# Nanobody variants against RNA polymerase subunit sigma-24

The target is RNA polymerase subunit sigma-24 from Coriobacteriia: MTDKSIKRIEKFMRHAMAAHGGSVYLVALAQTRSEADAQDVAQDVFCRLLTDGTAFTSDEHLRAWLLRVTVNRCRELWRAPWRHRVENVDELAQLPAPDAPVEDAALEELRADPVWQALRSLPEKLRVVALLHYVEEYTTEEIARIVGSPPATVRTRLHRARKLMRETLESPASPAEEENYGQAHA

The starting nanobody, numbered sequentially along its chain: EVQLVESGGGVVQPGGSLRLSCAASGFTIREASLYWYRQAAGIERELIASISKFSRTDYVDSVKGRFTISRDNSENTMYLQMNSLRAEDTGLYYCAARDLDGPGSLDRRPDYWGQGTLVTVSS

A model of the two together, with the target as the first chain:
Amino acid sequence: MTDKSIKRIEKFMRHAMAAHGGSVYLVALAQTRSEADAQDVAQDVFCRLLTDGTAFTSDEHLRAWLLRVTVNRCRELWRAPWRHRVENVDELAQLPAPDAPVEDAALEELRADPVWQALRSLPEKLRVVALLHYVEEYTTEEIARIVGSPPATVRTRLHRARKLMRETLESPASPAEEENYGQAHA
Amino acid sequence: EVQLVESGGGVVQPGGSLRLSCAASGFTIREASLYWYRQAAGIERELIASISKFSRTDYVDSVKGRFTISRDNSENTMYLQMNSLRAEDTGLYYCAARDLDGPGSLDRRPDYWGQGTLVTVSS
Repeated sequence: MTDKSIKRIEKFMRHAMAAHGGSVYLVALAQTRSEADAQDVAQDVFCRLLTDGTAFTSDEHLRAWLLRVTVNRCRELWRAPWRHRVENVDELAQLPAPDAPVEDAALEELRADPVWQALRSLPEKLRVVALLHYVEEYTTEEIARIVGSPPATVRTRLHRARKLMRETLESPASPAEEENYGQAHA
Repeated sequence: EVQLVESGGGVVQPGGSLRLSCAASGFTIREASLYWYRQAAGIERELIASISKFSRTDYVDSVKGRFTISRDNSENTMYLQMNSLRAEDTGLYYCAARDLDGPGSLDRRPDYWGQGTLVTVSS
């Protein structure tokens, strides 16, 4: 591999991380509910990108691919939660770190948003489609491609998710004051 | 009542710049996805730029690098900075807003539309 080829790969990876790292992390955080696990998932996703041979046709194609891999990695953790491995960290150390400081301010605004807290209460299959809709603002067709489900299934799940989230968002108790009735917490 | 009012349209030479504004009333743009659409004569209205609730932007290829969408939630106003204007940019420009819980939200259909502001790029 030539020196020019190495620099070309490094430039591509730097772009992918800068442009889409925040989205990958936010999806991983919503699905794993753990900052440490979300970072591990994000690292795994970009490690997969580094070794992948896909010829991306657009930045949107790249973003959708990244989010699909993210969803799949989170599902793997769900099925085998004891399996927590960080392999070949040395390859990731040669890549630029994700721009975490820029994402801290945007992440803090999202965490305070009532939509985020309502998403936390959803079952996994509803939560992933609602996240892709409300935070990433994808359509039903785009979500279907990312999660690997038919568009009709995604539409049904979004309808159910919206109904459950509306009940949470219309509660007189704020998401930060959950203990008064116990039903939203129990 | 919800209203979106565009302003800033006009006549400009090729290569020139314009800044469009979209002032909202009756709702806060903080909770919405925002869009600019363009309609040339005899052609269907097309989405050209979007900005999410969390300020992520997207553009069609024909305006990428020349147009910049932005939002100012404190002034309840969205903007479109148009640089390096071309004759094919001539058209009626609409702002639009999507309530993520609205009836069209699952198909990225805006709930609210402005009346449009005319941009003419004359050679």

All structures and binding changes here are computed predictions, not measurements.

## D107H

Q: What happens when histidine replaces the binder's D107 in CDR3?

A: Predicted binding is far weaker. D107 forms a salt bridge with target R155, which a mostly neutral histidine is unlikely to preserve. The variant cannot be placed reliably, so its contacts are unknown. The starting design remains the baseline.

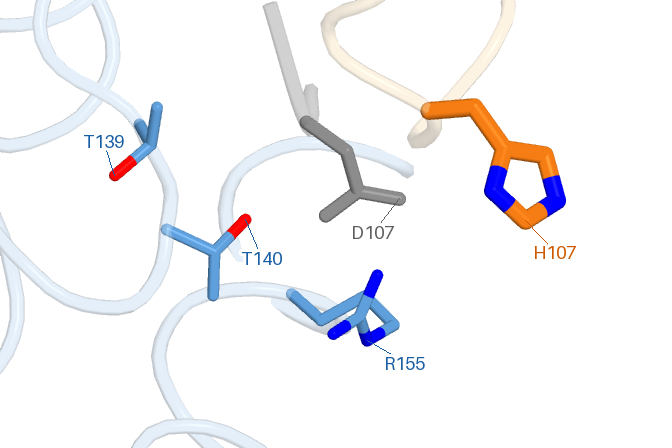
D107H laid onto the starting pose, with the old side chain gray, the new one orange, and target T139, T140 and R155 blue. Each close-up shows one of several predicted models, with close polar atoms joined by dashes; the text follows the consensus of the predictions, so the two can differ.

## D101L

Q: How does leucine fare in place of another CDR3 aspartate, D101?

A: It ranks far better and becomes the baseline. Aspartate made a salt bridge with target R162 and a hydrogen bond to Y134. Leucine lies against target Y134, R162, M165 and R166, while its backbone bonds to R162. The ring, methionine and arginine stems probably offer a largely nonpolar surface. The pose also shifts, bringing binder F54 against target W116.

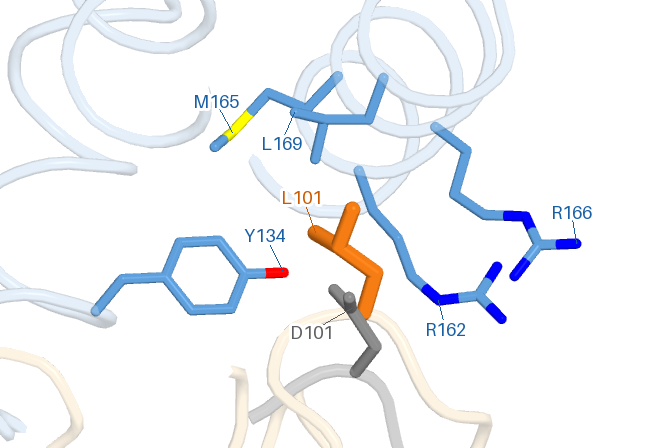
D101L with target Y134, R162, M165, R166 and L169.

## S52R

Q: What if S52 in CDR2 becomes arginine?

A: Predicted binding is reduced, so serine stays. Serine rests against target E137. Arginine adds a salt bridge there but approaches the positive target R63, and binder R98 loses its own bridge to E137. These costs may outweigh the gain.

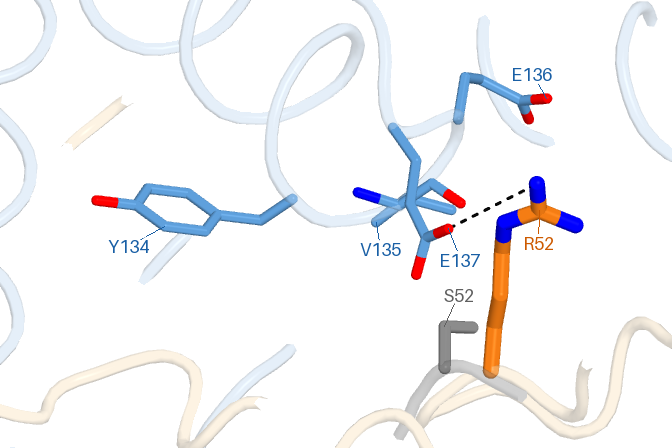
S52R with target Y134, V135, E136 and E137.

## L101E

Q: What does glutamate do at binder position 101?

A: The variant ranks far worse, and leucine is kept. No reliable pose emerges to compare with leucine's packing on target Y134, R162, M165 and R166. Since both acids trail leucine, the site seems to prefer a nonpolar side chain despite its arginines.

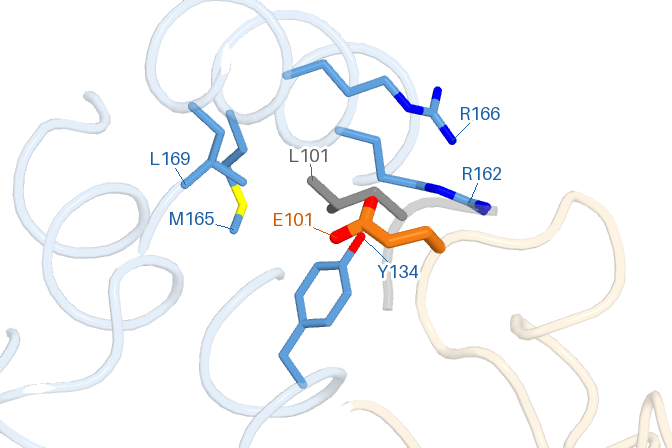
L101E with target Y134, R162, M165 and R166.

## F54Y+G102S

Q: Suppose F54 in CDR2 becomes tyrosine and G102 in CDR3 becomes serine. What follows?

A: Predicted binding is greatly reduced, and neither is kept. Tyrosine touches target L110, W116 and V135, as phenylalanine did, while serine loses glycine's backbone hydrogen bond to target R162. A hydroxyl may be costly in that nonpolar patch, but this pair cannot separate the two effects.

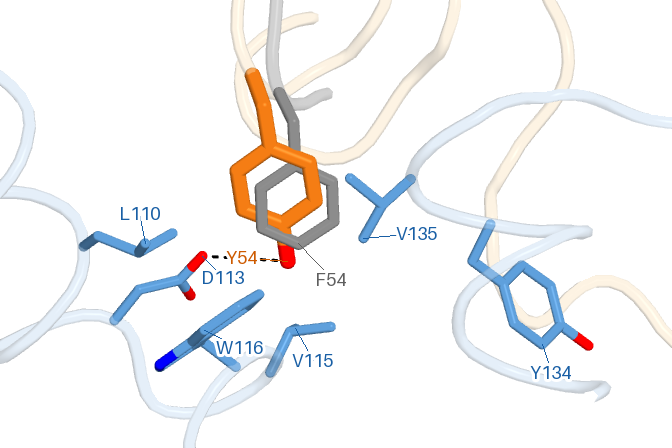
F54Y with target L110, V115, W116 and V135.

## P103S+D107S

Q: What about serines at CDR3 positions 103 and 107?

A: This pair ranks far worse and is dropped. Proline only grazed target R162, whereas aspartate paired with target R155. Neither serine holds a lasting contact. Losing the salt bridge would fit with D107H, although removing proline may also loosen the loop.

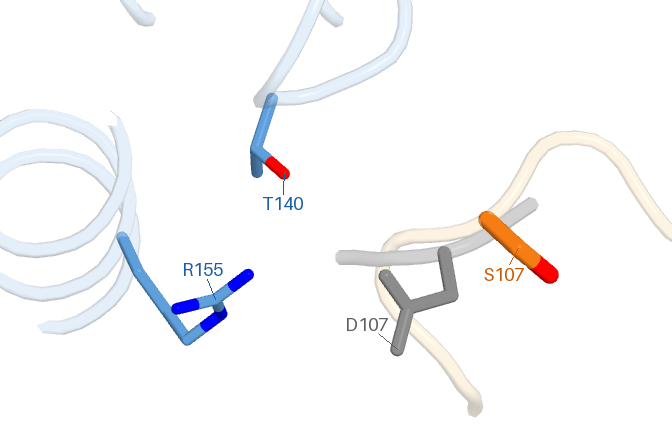
D107S with target T140 and R155.

## K53L

Q: How does leucine compare with lysine at CDR2 position 53?

A: Predicted binding is improved, and K53L joins the baseline. The salt bridge to target D113 goes, but leucine keeps contact with target V115 and adds Y134. Nearby, binder R30 gains contact with target P114. Nonpolar packing appears to be worth more here than the charge pair.

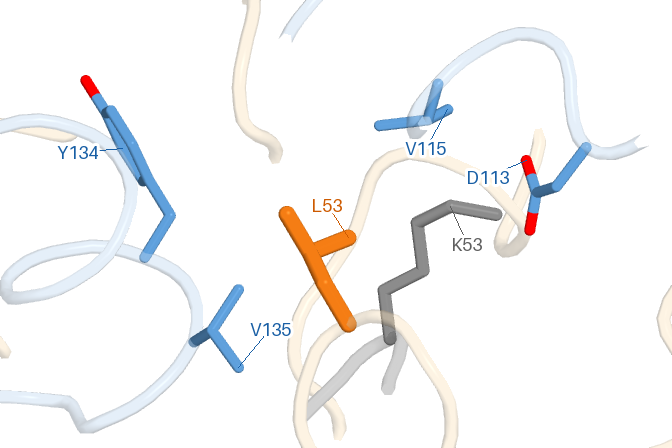
K53L with target D113, V115, Y134 and V135.

## R30Y

Q: What comes of exchanging R30 in CDR1 for tyrosine?

A: It ranks worse, so arginine remains. Arginine lies along target P114 and V115, while tyrosine reaches only P114, and binder E31 loses contact with target L169. A flexible chain may follow this surface more closely than a rigid ring.

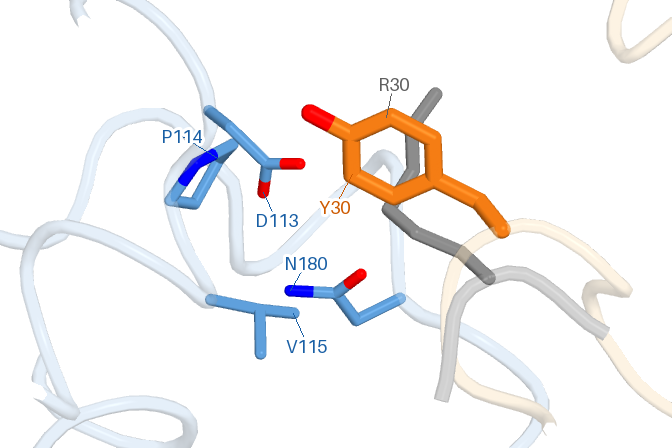
R30Y with target D113, P114 and V115.

## S52F+R98P

Q: What if phenylalanine takes CDR2 position 52 and proline takes CDR3 position 98?

A: Predicted binding is much weaker, and the baseline stands. In that baseline, S52 hydrogen-bonds to the backbone of target V135, and R98 bonds to target H133. Phenylalanine only leans on target E137, and proline makes no consistent contact. Either loss could matter, as could proline's constraint on the backbone.

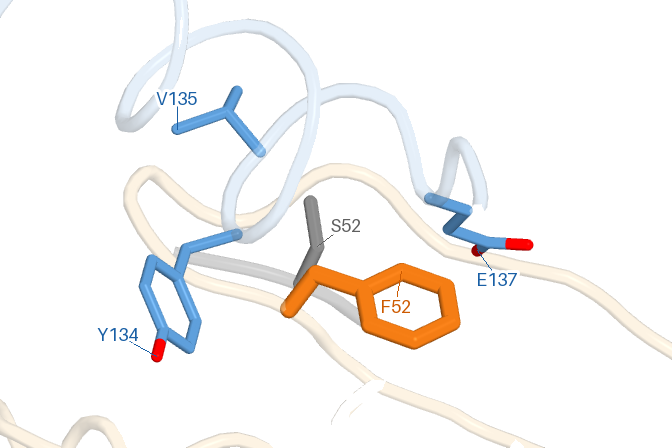
S52F with target Y134, V135 and E137.

## E31S+R108L

Q: How does serine at CDR1 position 31 fare alongside leucine at CDR3 position 108?

A: Predicted binding is stronger, and both are carried forward. Leucine gives up arginine's hydrogen bond to the target E137 backbone, but extends the packing from E137 and T139 to H133 and Y138. Serine loses glutamate's contact with target L169 and just brushes V115. Broader packing may help, as may removing an acid near target D113, but neither substitution is tested alone.

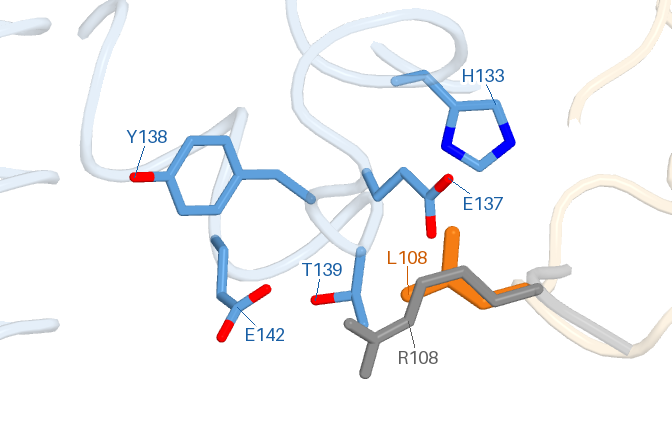
R108L with target H133, E137, Y138 and T139.

## S31Y

Q: What happens with tyrosine at binder position 31?

A: The variant ranks worse, so serine is retained. Tyrosine packs against target V115 and L169, where serine made little contact, but binder R30, S33 and S52 each lose an interaction. The ring may gain its place at its neighbors' expense.

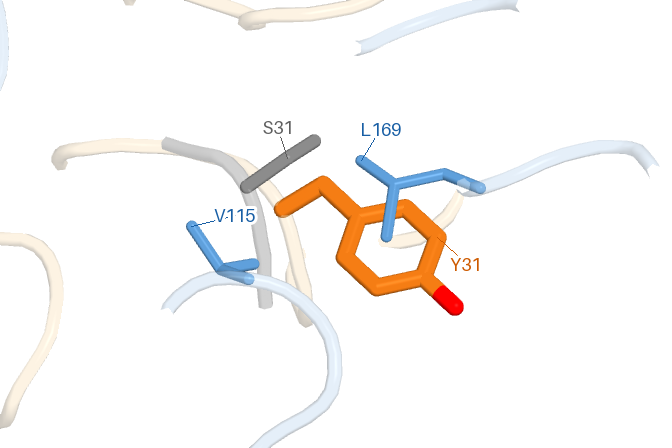
S31Y with target V115 and L169.

## L106G

Q: How does the design respond to glycine at CDR3 position 106?

A: Predicted binding is essentially unchanged, and leucine stays. Its packing on target T140, R155, L158 and H159 disappears with glycine. New polar contacts, from binder S33 and R98 to target E137 and from binder D107 to target H133, may compensate.

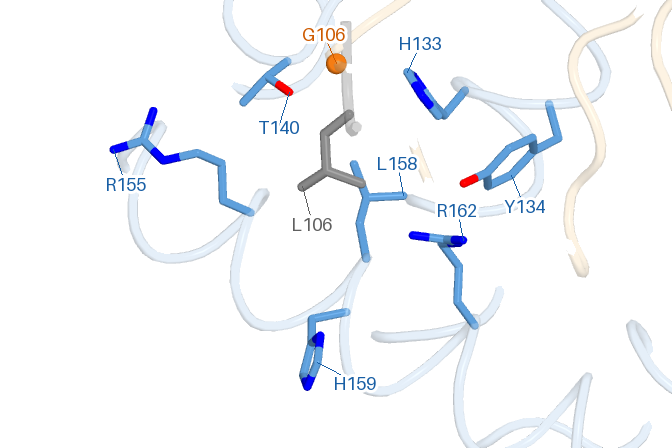
L106G with target T140, R155, L158 and H159.

## L53Y

Q: What does tyrosine do at CDR2 position 53?

A: It ranks far worse and is not kept. Leucine now touches target Y134 and V135, but tyrosine touches only Y134. Binder S33 and S52 also lose their hydrogen bonds to the target backbone there, suggesting that the larger ring disturbs a close fit.

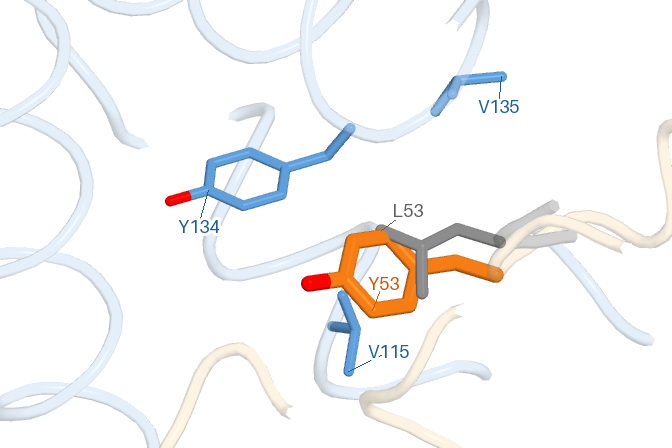
L53Y with target V115, Y134 and V135.

## G102S

Q: What does G102S in CDR3 do on its own?

A: It ranks about the same, and glycine remains. The backbone hydrogen bond to target R162 survives, while the one to R166 goes. This tolerance points to F54Y as the likelier problem in the earlier pair, although the baseline has changed since then.

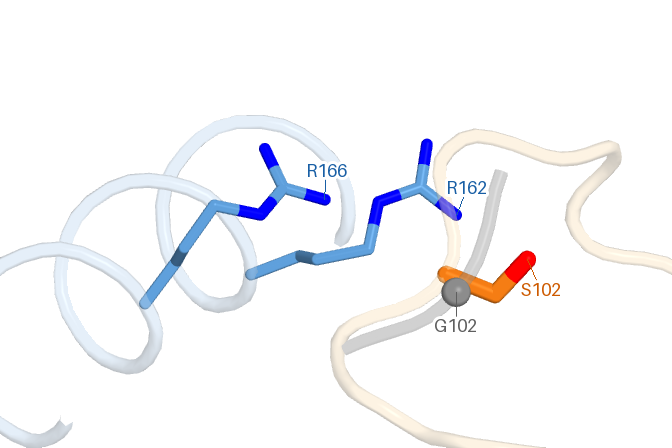
G102S with target R162 and R166.

## R56I

Q: What if isoleucine replaces R56 in CDR2?

A: Predicted binding holds roughly level, and the baseline keeps arginine. Its salt bridge to target E136 and hydrogen bonds to S23 and the V135 backbone give way to packing on target L26. That contact, with relief from repulsion by target R63, may balance the losses.

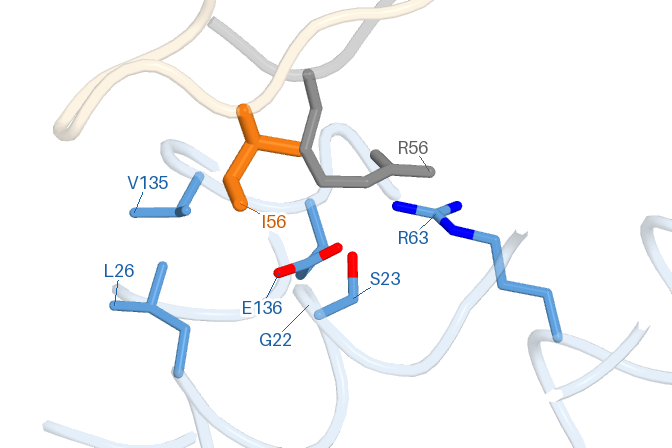
R56I with target S23, L26, R63, V135 and E136.

## S31K+S52N

Q: How do lysine at CDR1 position 31 and asparagine at CDR2 position 52 fare together?

A: Predicted binding is far weaker, and neither is adopted. Lysine, like serine, scarcely reaches target V115. Asparagine keeps the bond to the target V135 backbone but moves its packing to E137. Binder S33 and Y35 lose hydrogen bonds to target Y134 and E137, so either larger side chain may be unsettling its neighbors.

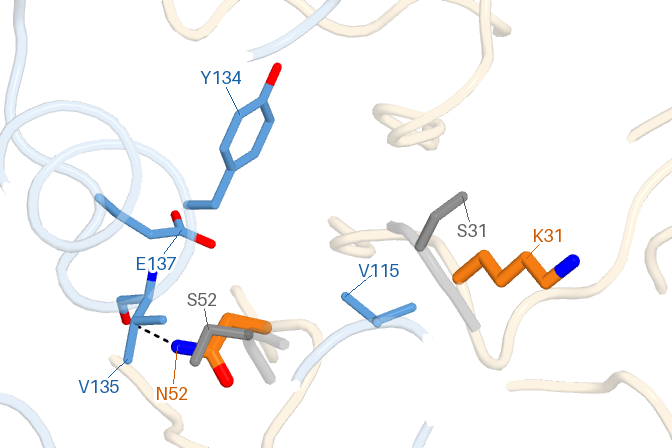
S31K+S52N with target V115, Y134, V135 and E137.

## What this target wants from a binder

The best design carries E31S+K53L+D101L+R108L and ranks far better than the start: EVQLVESGGGVVQPGGSLRLSCAASGFTIRSASLYWYRQAAGIERELIASISLFSRTDYVDSVKGRFTISRDNSENTMYLQMNSLRAEDTGLYYCAARDLLGPGSLDLRPDYWGQGTLVTVSS

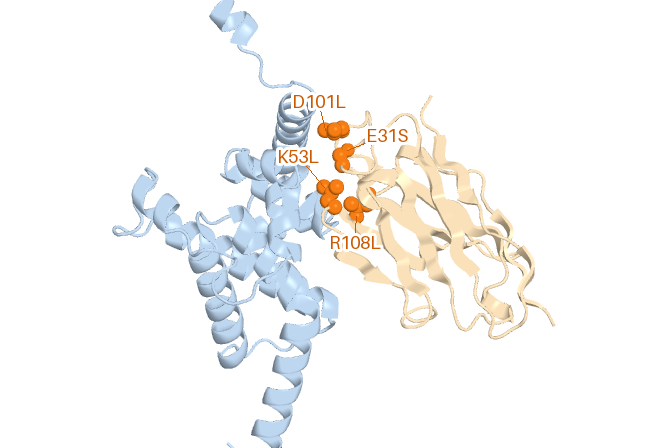
The whole final complex, with the target pale blue, the binder pale orange and the side chains of E31S+K53L+D101L+R108L as orange spheres.

The predictions favor nonpolar packing, even beside charged target residues. The clearest cases are leucine at binder position 101, against target R166 and L169 in the final pose, and leucine at 53, against target Y134 and V135. Binder F54 sits in the patch around target L110, W116 and L119. Binder L108 covers target H133 and E137 through T139, though its benefit is seen only together with S31.

Hydrogen bonds from binder S33, Y35, S52 and R98 hold the target stretch from H133 to E137. The predictions also favor small serines at 31 and 52, arginine at 30, and probably aspartate at 107, although its early salt bridge is not among the final contacts. Positions 56, 102 and 106 tolerate the single substitutions tried, so many contacts need not make a residue essential.

The changes to avoid are an acid at 101, extra bulk at 31 or 52, and tyrosine at 30, 53 and probably 54.